Target, an SCP2 domain-containing protein from Chloroflexota: MAVTTVQEVFARMPDLDPSKVQGLDAVIVFELSGEGGGEWTLTVEDSKIKVEEGTADSPSMTLSMDGQDFVAMSNGELNATSAFMQGKIKISGDMSLAMRLQSILT

Starting design, a 71-residue minibinder: MSEEEREIRRLRQMLFSLSVIMLIVMIIRYGQVAEEGGAEAREEVERELRELRREIRRLRRELEEAERRAR

Folding the sequences together gives this model.
């Protein structure tokens, strides 16, 4: 069933297959603007995902975008690469983590 | 700053951003596939991830070439 709110997207994240995030340790803050937006913190550790509402002091990375676009992206209605190229997604964070991500993801 | 150094910085920034985006897509899209359970939905997510992986590999190759030229 497709999600309609940001909260529903985050509620589904802990159900992710542990093998998809194996070897990754990160704290990711989502800053979602617009209607239904807010701040969420995702902690990835030991192949587990923990979600808490609110921000963190020293995140590994921060993602900022419109909350409704975030929902559309989670449903596959908005292509993530296209959204990034259009400037809809802003990312900042620790460049040393980027090297680890490339090793894990490719 | 030289033109080569600006190109290297741009490639590193893009590579960082796409790597983070691929992670985020994995997390948010696979959560949805677990709920829906359909093979068609899973194939769509895998296709998007393959696209991202291909672009990351291309940028990494271009970065390596740019770094060689700068030596």
């Amino acid at each position: 069933m497709a999600v309609t709110t940001v909260q529903e997207v985050f509620a589904r994240m802990p159900d992710l297959d542990p093998s998809k995030v194996q070897g990754l340790d990160a704290v990711i803050v989502f800053e979602l603007s617009g209607e239904g937006g807010g701040e969420w913190t995702l902690t990835v550790e030991d192949s587990k995902i923990k979600v808490e509402e609110g921000t963190a002091d020293s995140p590994s990375m921060t993602l900022s975008m419109d909350g409704q676009d975030f929902v559309a992206m989670s449903n596959g209605e908005l292509n993530a690469t296209s959204a990034f190229m259009q400037g809809k997604i802003k990312i900042s964070g620790d460049m040393s983590l980027a090297m680890r991500l490339q090793s894990i993801l490719t | 700053m030289s033109e080569e150094e600006r190109e290297i910085r741009r490639l590193r920034q893009m590579l960082f951003s796409l790597s983070v985006i691929m992670l985020i897509v994995m997390i948010i899209r696979y959560g949805q596939v677990a709920e829906e359970g359909g093979a068609e939905a899973r194939e769509e997510v895998e296709r998007e991830l393959r696209e991202l992986r291909r672009e990351i590999r291309r940028l990494r190759r271009e970065l390596e070439e740019a770094e060689r030229r700068a030596r």

The site is largely hydrophobic, lined by target residues including L42, M61, L63, F70, F84, I91, L101 and L105, with polar R12, K20, S74 and Q102 alongside. The binder's first helix supplies most of the packing, while its second reaches target A80 and the C-terminus. All structures and effects here are predictions, with no measurements behind them. Each design is made from the parent, the best sequence up to that point.

## Design 1

L23→V/R29→N/Y30→L/R53→L lowers predicted affinity. In the first helix, the shorter V23 keeps target L101 but loses L24, and N29 gives up target S74 and G76. In the second, L53 cannot form arginine's hydrogen bond to the target L105 backbone. Any of these losses could contribute.

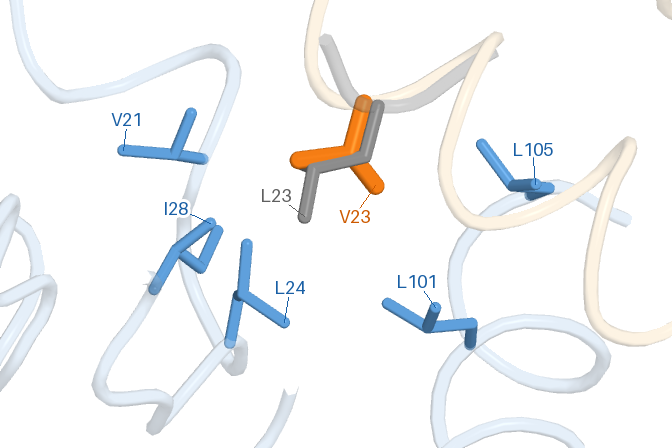
Binder L23→V near target L24, L101 and L105, with the old side chain gray, the new one orange and target residues blue. Only one of the repeated predictions is pictured each time, with dashes for its possible hydrogen bonds; a bond that most other predictions lack is treated as absent in the text.

## Design 2

With V25→R/M26→V/Y30→R/R60→E, predicted affinity is far lower. The binder cannot be placed reliably, so there are no new contacts to interpret. Two added arginines on a largely hydrophobic stretch of helix may be hard to accommodate.

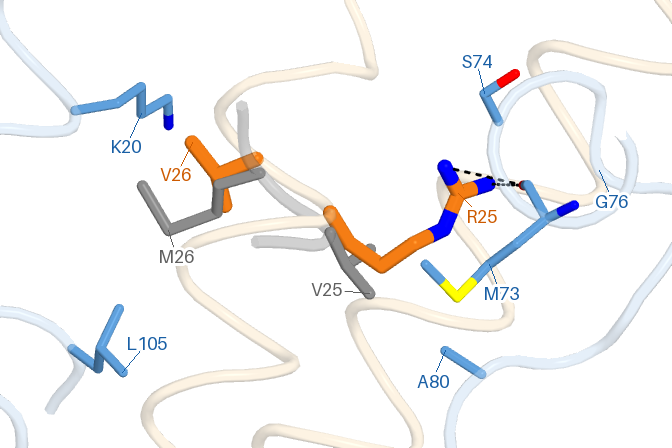
Binder M26→V and V25→R with target K20, A80 and L105.

## Design 3

I21→V/V25→W/E48→F/R60→H gives much lower predicted affinity and an uncertain binding mode. In the parent, I21 rests against target A80, F84 and I91, and E48 hydrogen-bonds to the target A80 backbone. Disturbing both while adding a bulky tryptophan nearby plausibly spoils the fit.

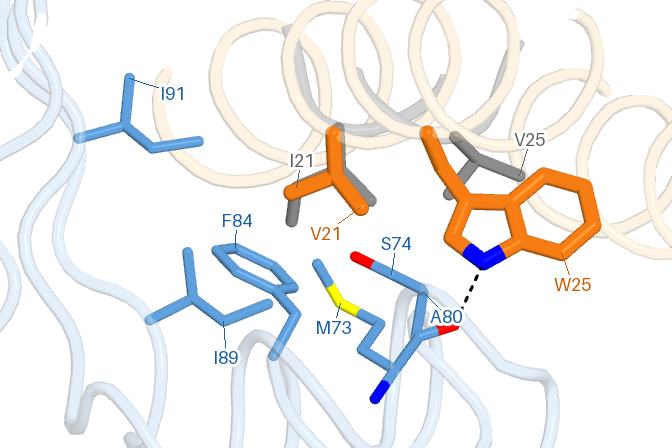
Binder I21→V and V25→W near target A80, F84 and I91.

## Design 4

I27→L/G31→P/Q32→I/R60→Q has higher predicted affinity and becomes the parent. Proline meets target R12 and L16, where glycine only grazed R12, and I32 keeps target V3 while adding S74. Binder position 60 switches its hydrogen bond from target T106 to Q102. L27 retains only target L42, so added nonpolar surface at binder 31 and 32 is a likelier explanation, though no mutation is isolated.

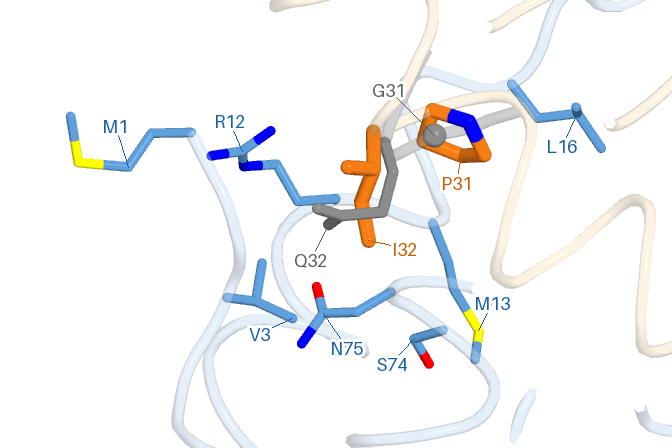
Binder Q32→I and G31→P with target V3, R12, L16 and S74.

## Design 5

For L23→N/I24→M/I32→A/E36→A, predicted affinity falls sharply. Polar N23 hardly engages target L24 and L101, A32 loses its packing against target V3 and S74, and A36 drops the hydrogen bonds to the target's N-terminal backbone. M24 trades target F30 for M73. The first helix appears to loosen at several points together.

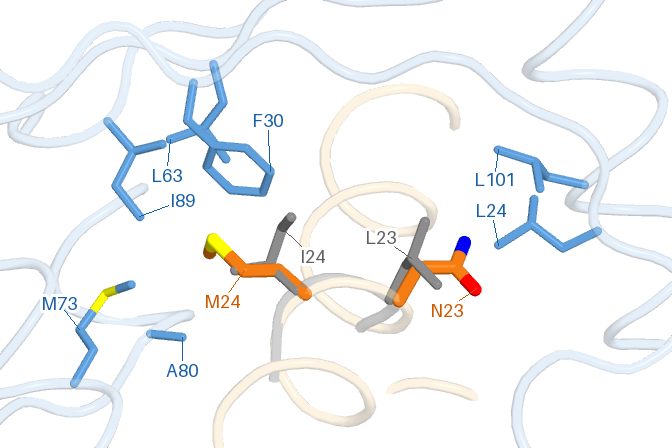
Binder I24→M and L23→N among target L24, F30, L63, M73 and L101.

## Design 6

Q13→R/S19→L raises predicted affinity, and both mutations are carried forward. Serine touched only target L101, whereas leucine spans A98, L101 and Q102. Binder R13 makes no persistent contact here, so the gain probably comes from leucine covering this mostly nonpolar patch of target helix.

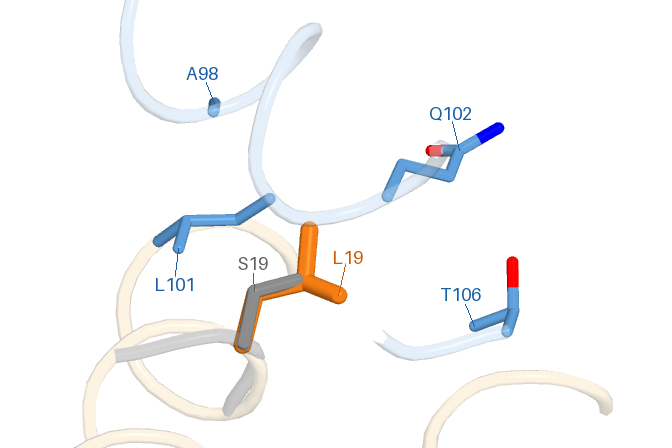
Binder S19→L beside target A98, L101 and Q102.

## Design 7

V20→A/L23→I comes out lower in predicted affinity. A20 still meets target M61 and I91, and I23 keeps target L24 and L101 while adding L105, so the local contacts offer little explanation. Alanine may fill the space less well, and binder Q60 also loses its hydrogen bond to target Q102.

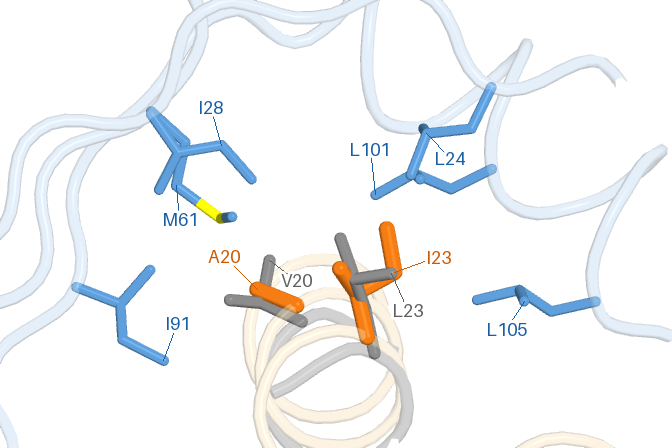
Binder L23→I and V20→A with target L24, M61, I91 and L101.

## Design 8

After M26→I/I28→R/R29→M/P31→A, predicted affinity is far below the parent's. R28 hydrogen-bonds to the target M73 backbone but abandons isoleucine's packing with target V9 and F70, a hydrophobic pocket unlikely to welcome a charge. M29 loses target S74 and G76, and A31 loses most of proline's contact, so the cost may be shared.

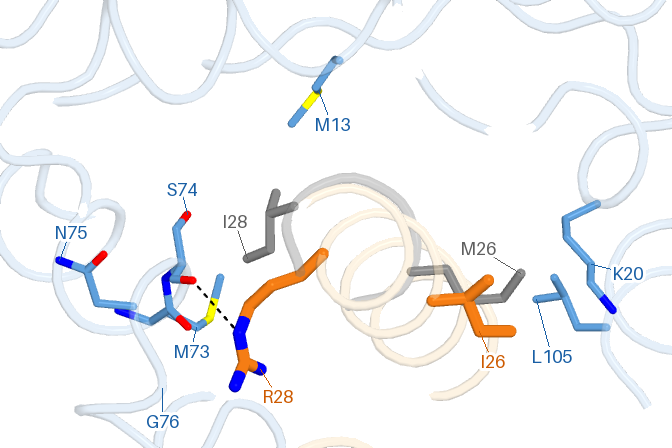
Binder I28→R and M26→I near target K20, M73, S74 and L105.

## Design 9

M22→L/R29→Q/P31→V/I32→H reduces predicted affinity. Q29 loses the hydrogen bond to the target S74 backbone; H32 picks one up but leaves target V3. V31 no longer reaches target L16, while L22 keeps target L105. The replacement hydrogen bond seems not to offset the lost packing.

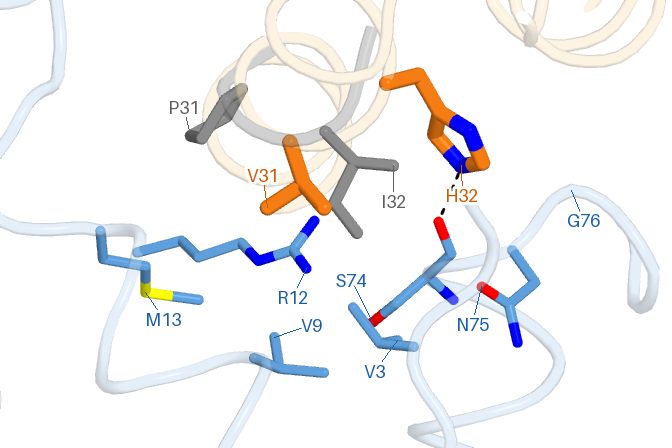
Binder I32→H and P31→V with target V3, R12, S74 and N75.

## Design 10

L15→I/E35→W leaves predicted affinity about the same, and the parent stays. Binder L15 was only marginally in contact with target Q102. Tryptophan lies against target R12 in place of glutamate's salt bridge, possibly an even exchange.

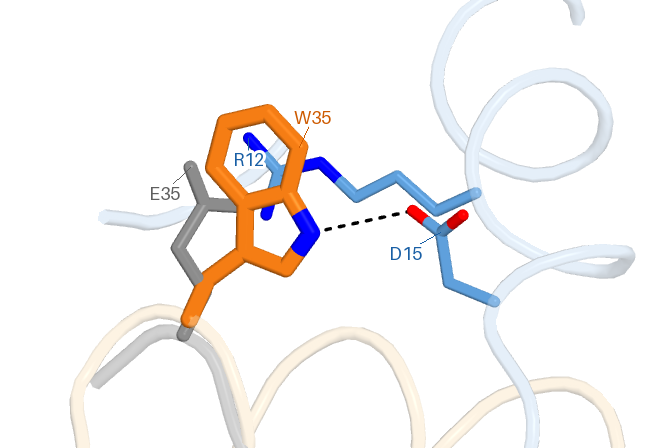
Binder E35→W beside target R12 and D15.

## Design 11

Predicted affinity for L19→V/I32→E is lower. The shorter V19 no longer reaches target A98. E32 forms a salt bridge with target R12 but gives up V3 and S74, suggesting that the new charge pair does not repay the nonpolar contact lost.

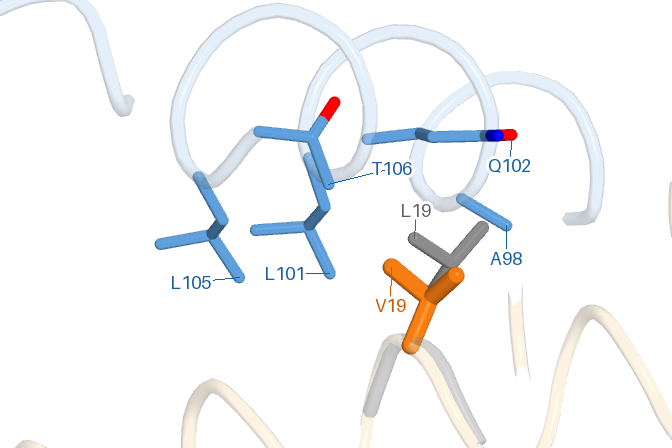
Binder L19→V near target A98, L101 and Q102.

## Design 12

With I24→T/M26→I, predicted affinity is higher, making this the new parent. I26 keeps target K20 and exchanges L105 for L16, while the smaller T24 keeps target L63 and loses F30. Elsewhere, binder R13 gains target M95 and binder F16 gains target D94. The helix may seat better, but the contacts do not show which mutation is responsible.

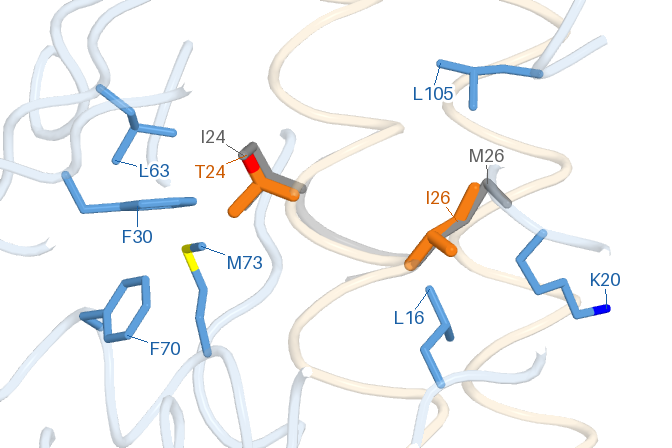
Binder I24→T and M26→I with target L16, K20, F30 and L63.

## Design 13

E3→P/F16→A/M22→G/E48→D yields lower predicted affinity. The binder's F16 ring lay across target I91, G93, D94, M95, A98 and L101, of which alanine keeps only M95. G22 scarcely reaches target L105, and D48 loses the hydrogen bond to target A80. Lost packing is a likely cause, and glycine may also weaken the helix.

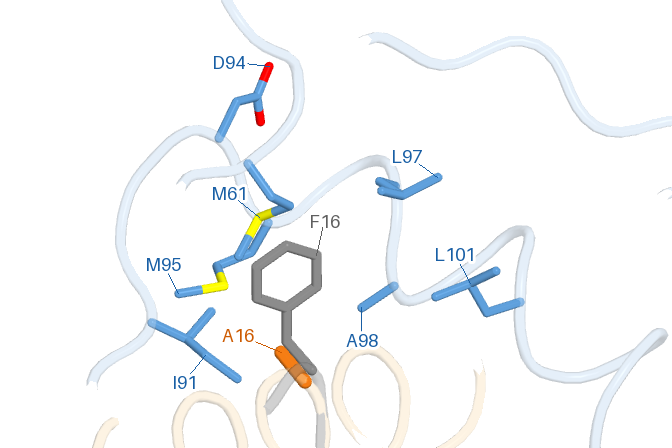
Binder F16→A among target I91, M95, A98 and L101.

## Design 14

Under E4→D/M22→A, predicted affinity drops. Binder position 4 has no lasting target contact in either form, which points to A22 and its faint contact with target L105. Binder F16 also loses target D94 and L101, so methionine may help position the helix.

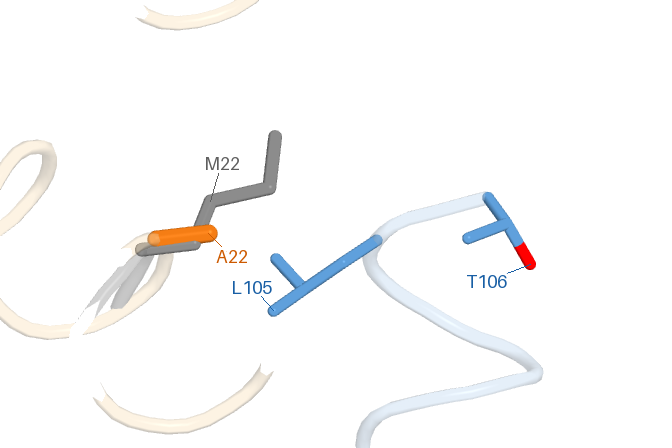
Binder M22→A beside target L105 and T106.

## Design 15

R12→K/R13→E/Y30→L/E48→D takes predicted affinity much lower. E13 loses target M95, and the shorter D48 misses the target A80 backbone. L30 keeps target K20 and adds L16, but binder F16 and L18 both shed contacts. The damage seems spread across the interface.

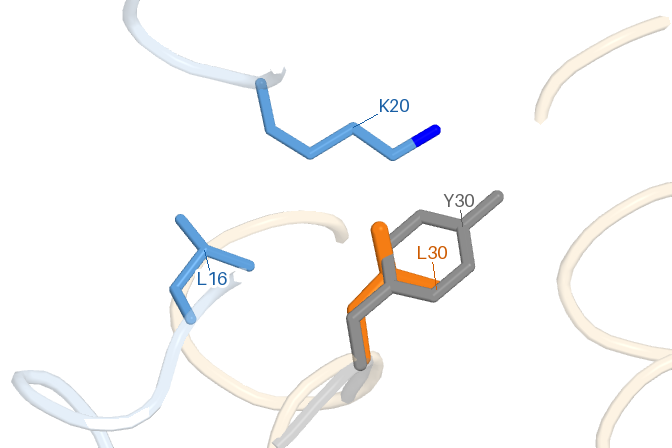
Binder Y30→L near target L16 and K20.

## Design 16

For R12→A/I26→Y/I28→F/E51→D, predicted affinity is far lower. F28 newly reaches target F10, M13, F30 and L42, yet binder T24 and L27 lose their packing and binder R29 its hydrogen bond. The ring may displace its neighbours. Y26 also loses target L16, and D51 the hydrogen bond to target N79.

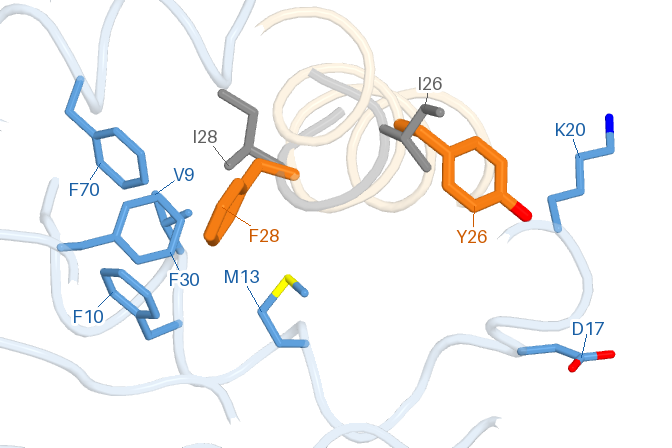
Binder I28→F and I26→Y with target V9, M13, K20, F30 and F70.

## The resulting binder

Design 12 is the best overall, with predicted affinity far higher than at the start: MSEEEREIRRLRRMLFSLLVIMLTVILIRYPIVAEEGGAEAREEVERELRELRREIRRLQRELEEAERRAR

It carries Q13→R/S19→L/I24→T/M26→I/I27→L/G31→P/Q32→I/R60→Q, and its interface is modelled with confidence.

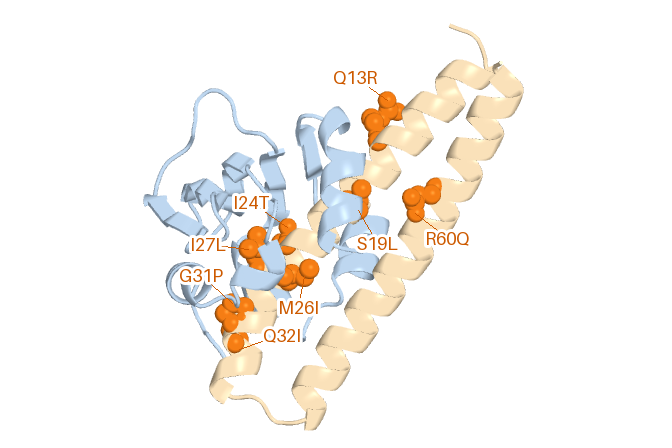
The final complex, with the target pale blue, the binder pale orange and side chains that differ from the start as orange spheres.

## What the target wants

The predictions favor a long hydrophobic helix with side chains sized to the site, although mutations came in groups and individual preferences are inferred. At one end, binder F16 covers the target's I91 to L101 region, L19 reaches target A98, V20 and I21 meet target I91, and M22 and L23 meet target L105. Further along, binder T24 and I26 work as a pair, and aliphatic I28 suits the pocket of target V9, F70 and M73. Binder P31 and I32 extend the packing to target L16 and V3.

Around this core, the predictions favor polar side chains long enough to hydrogen-bond: binder R29, E36 and E48 to the backbones of target S74, M1 and A80, and binder E51 and Q60 to target N79 and Q102. Binder positions 15 and 35 look tolerant.

The predictions argue against shrinking binder 16, 19, 20 or 22, putting a charge or a large ring at 28, replacing R29, or shortening E48. A new hydrogen bond or salt bridge is not expected to help when it costs nonpolar packing.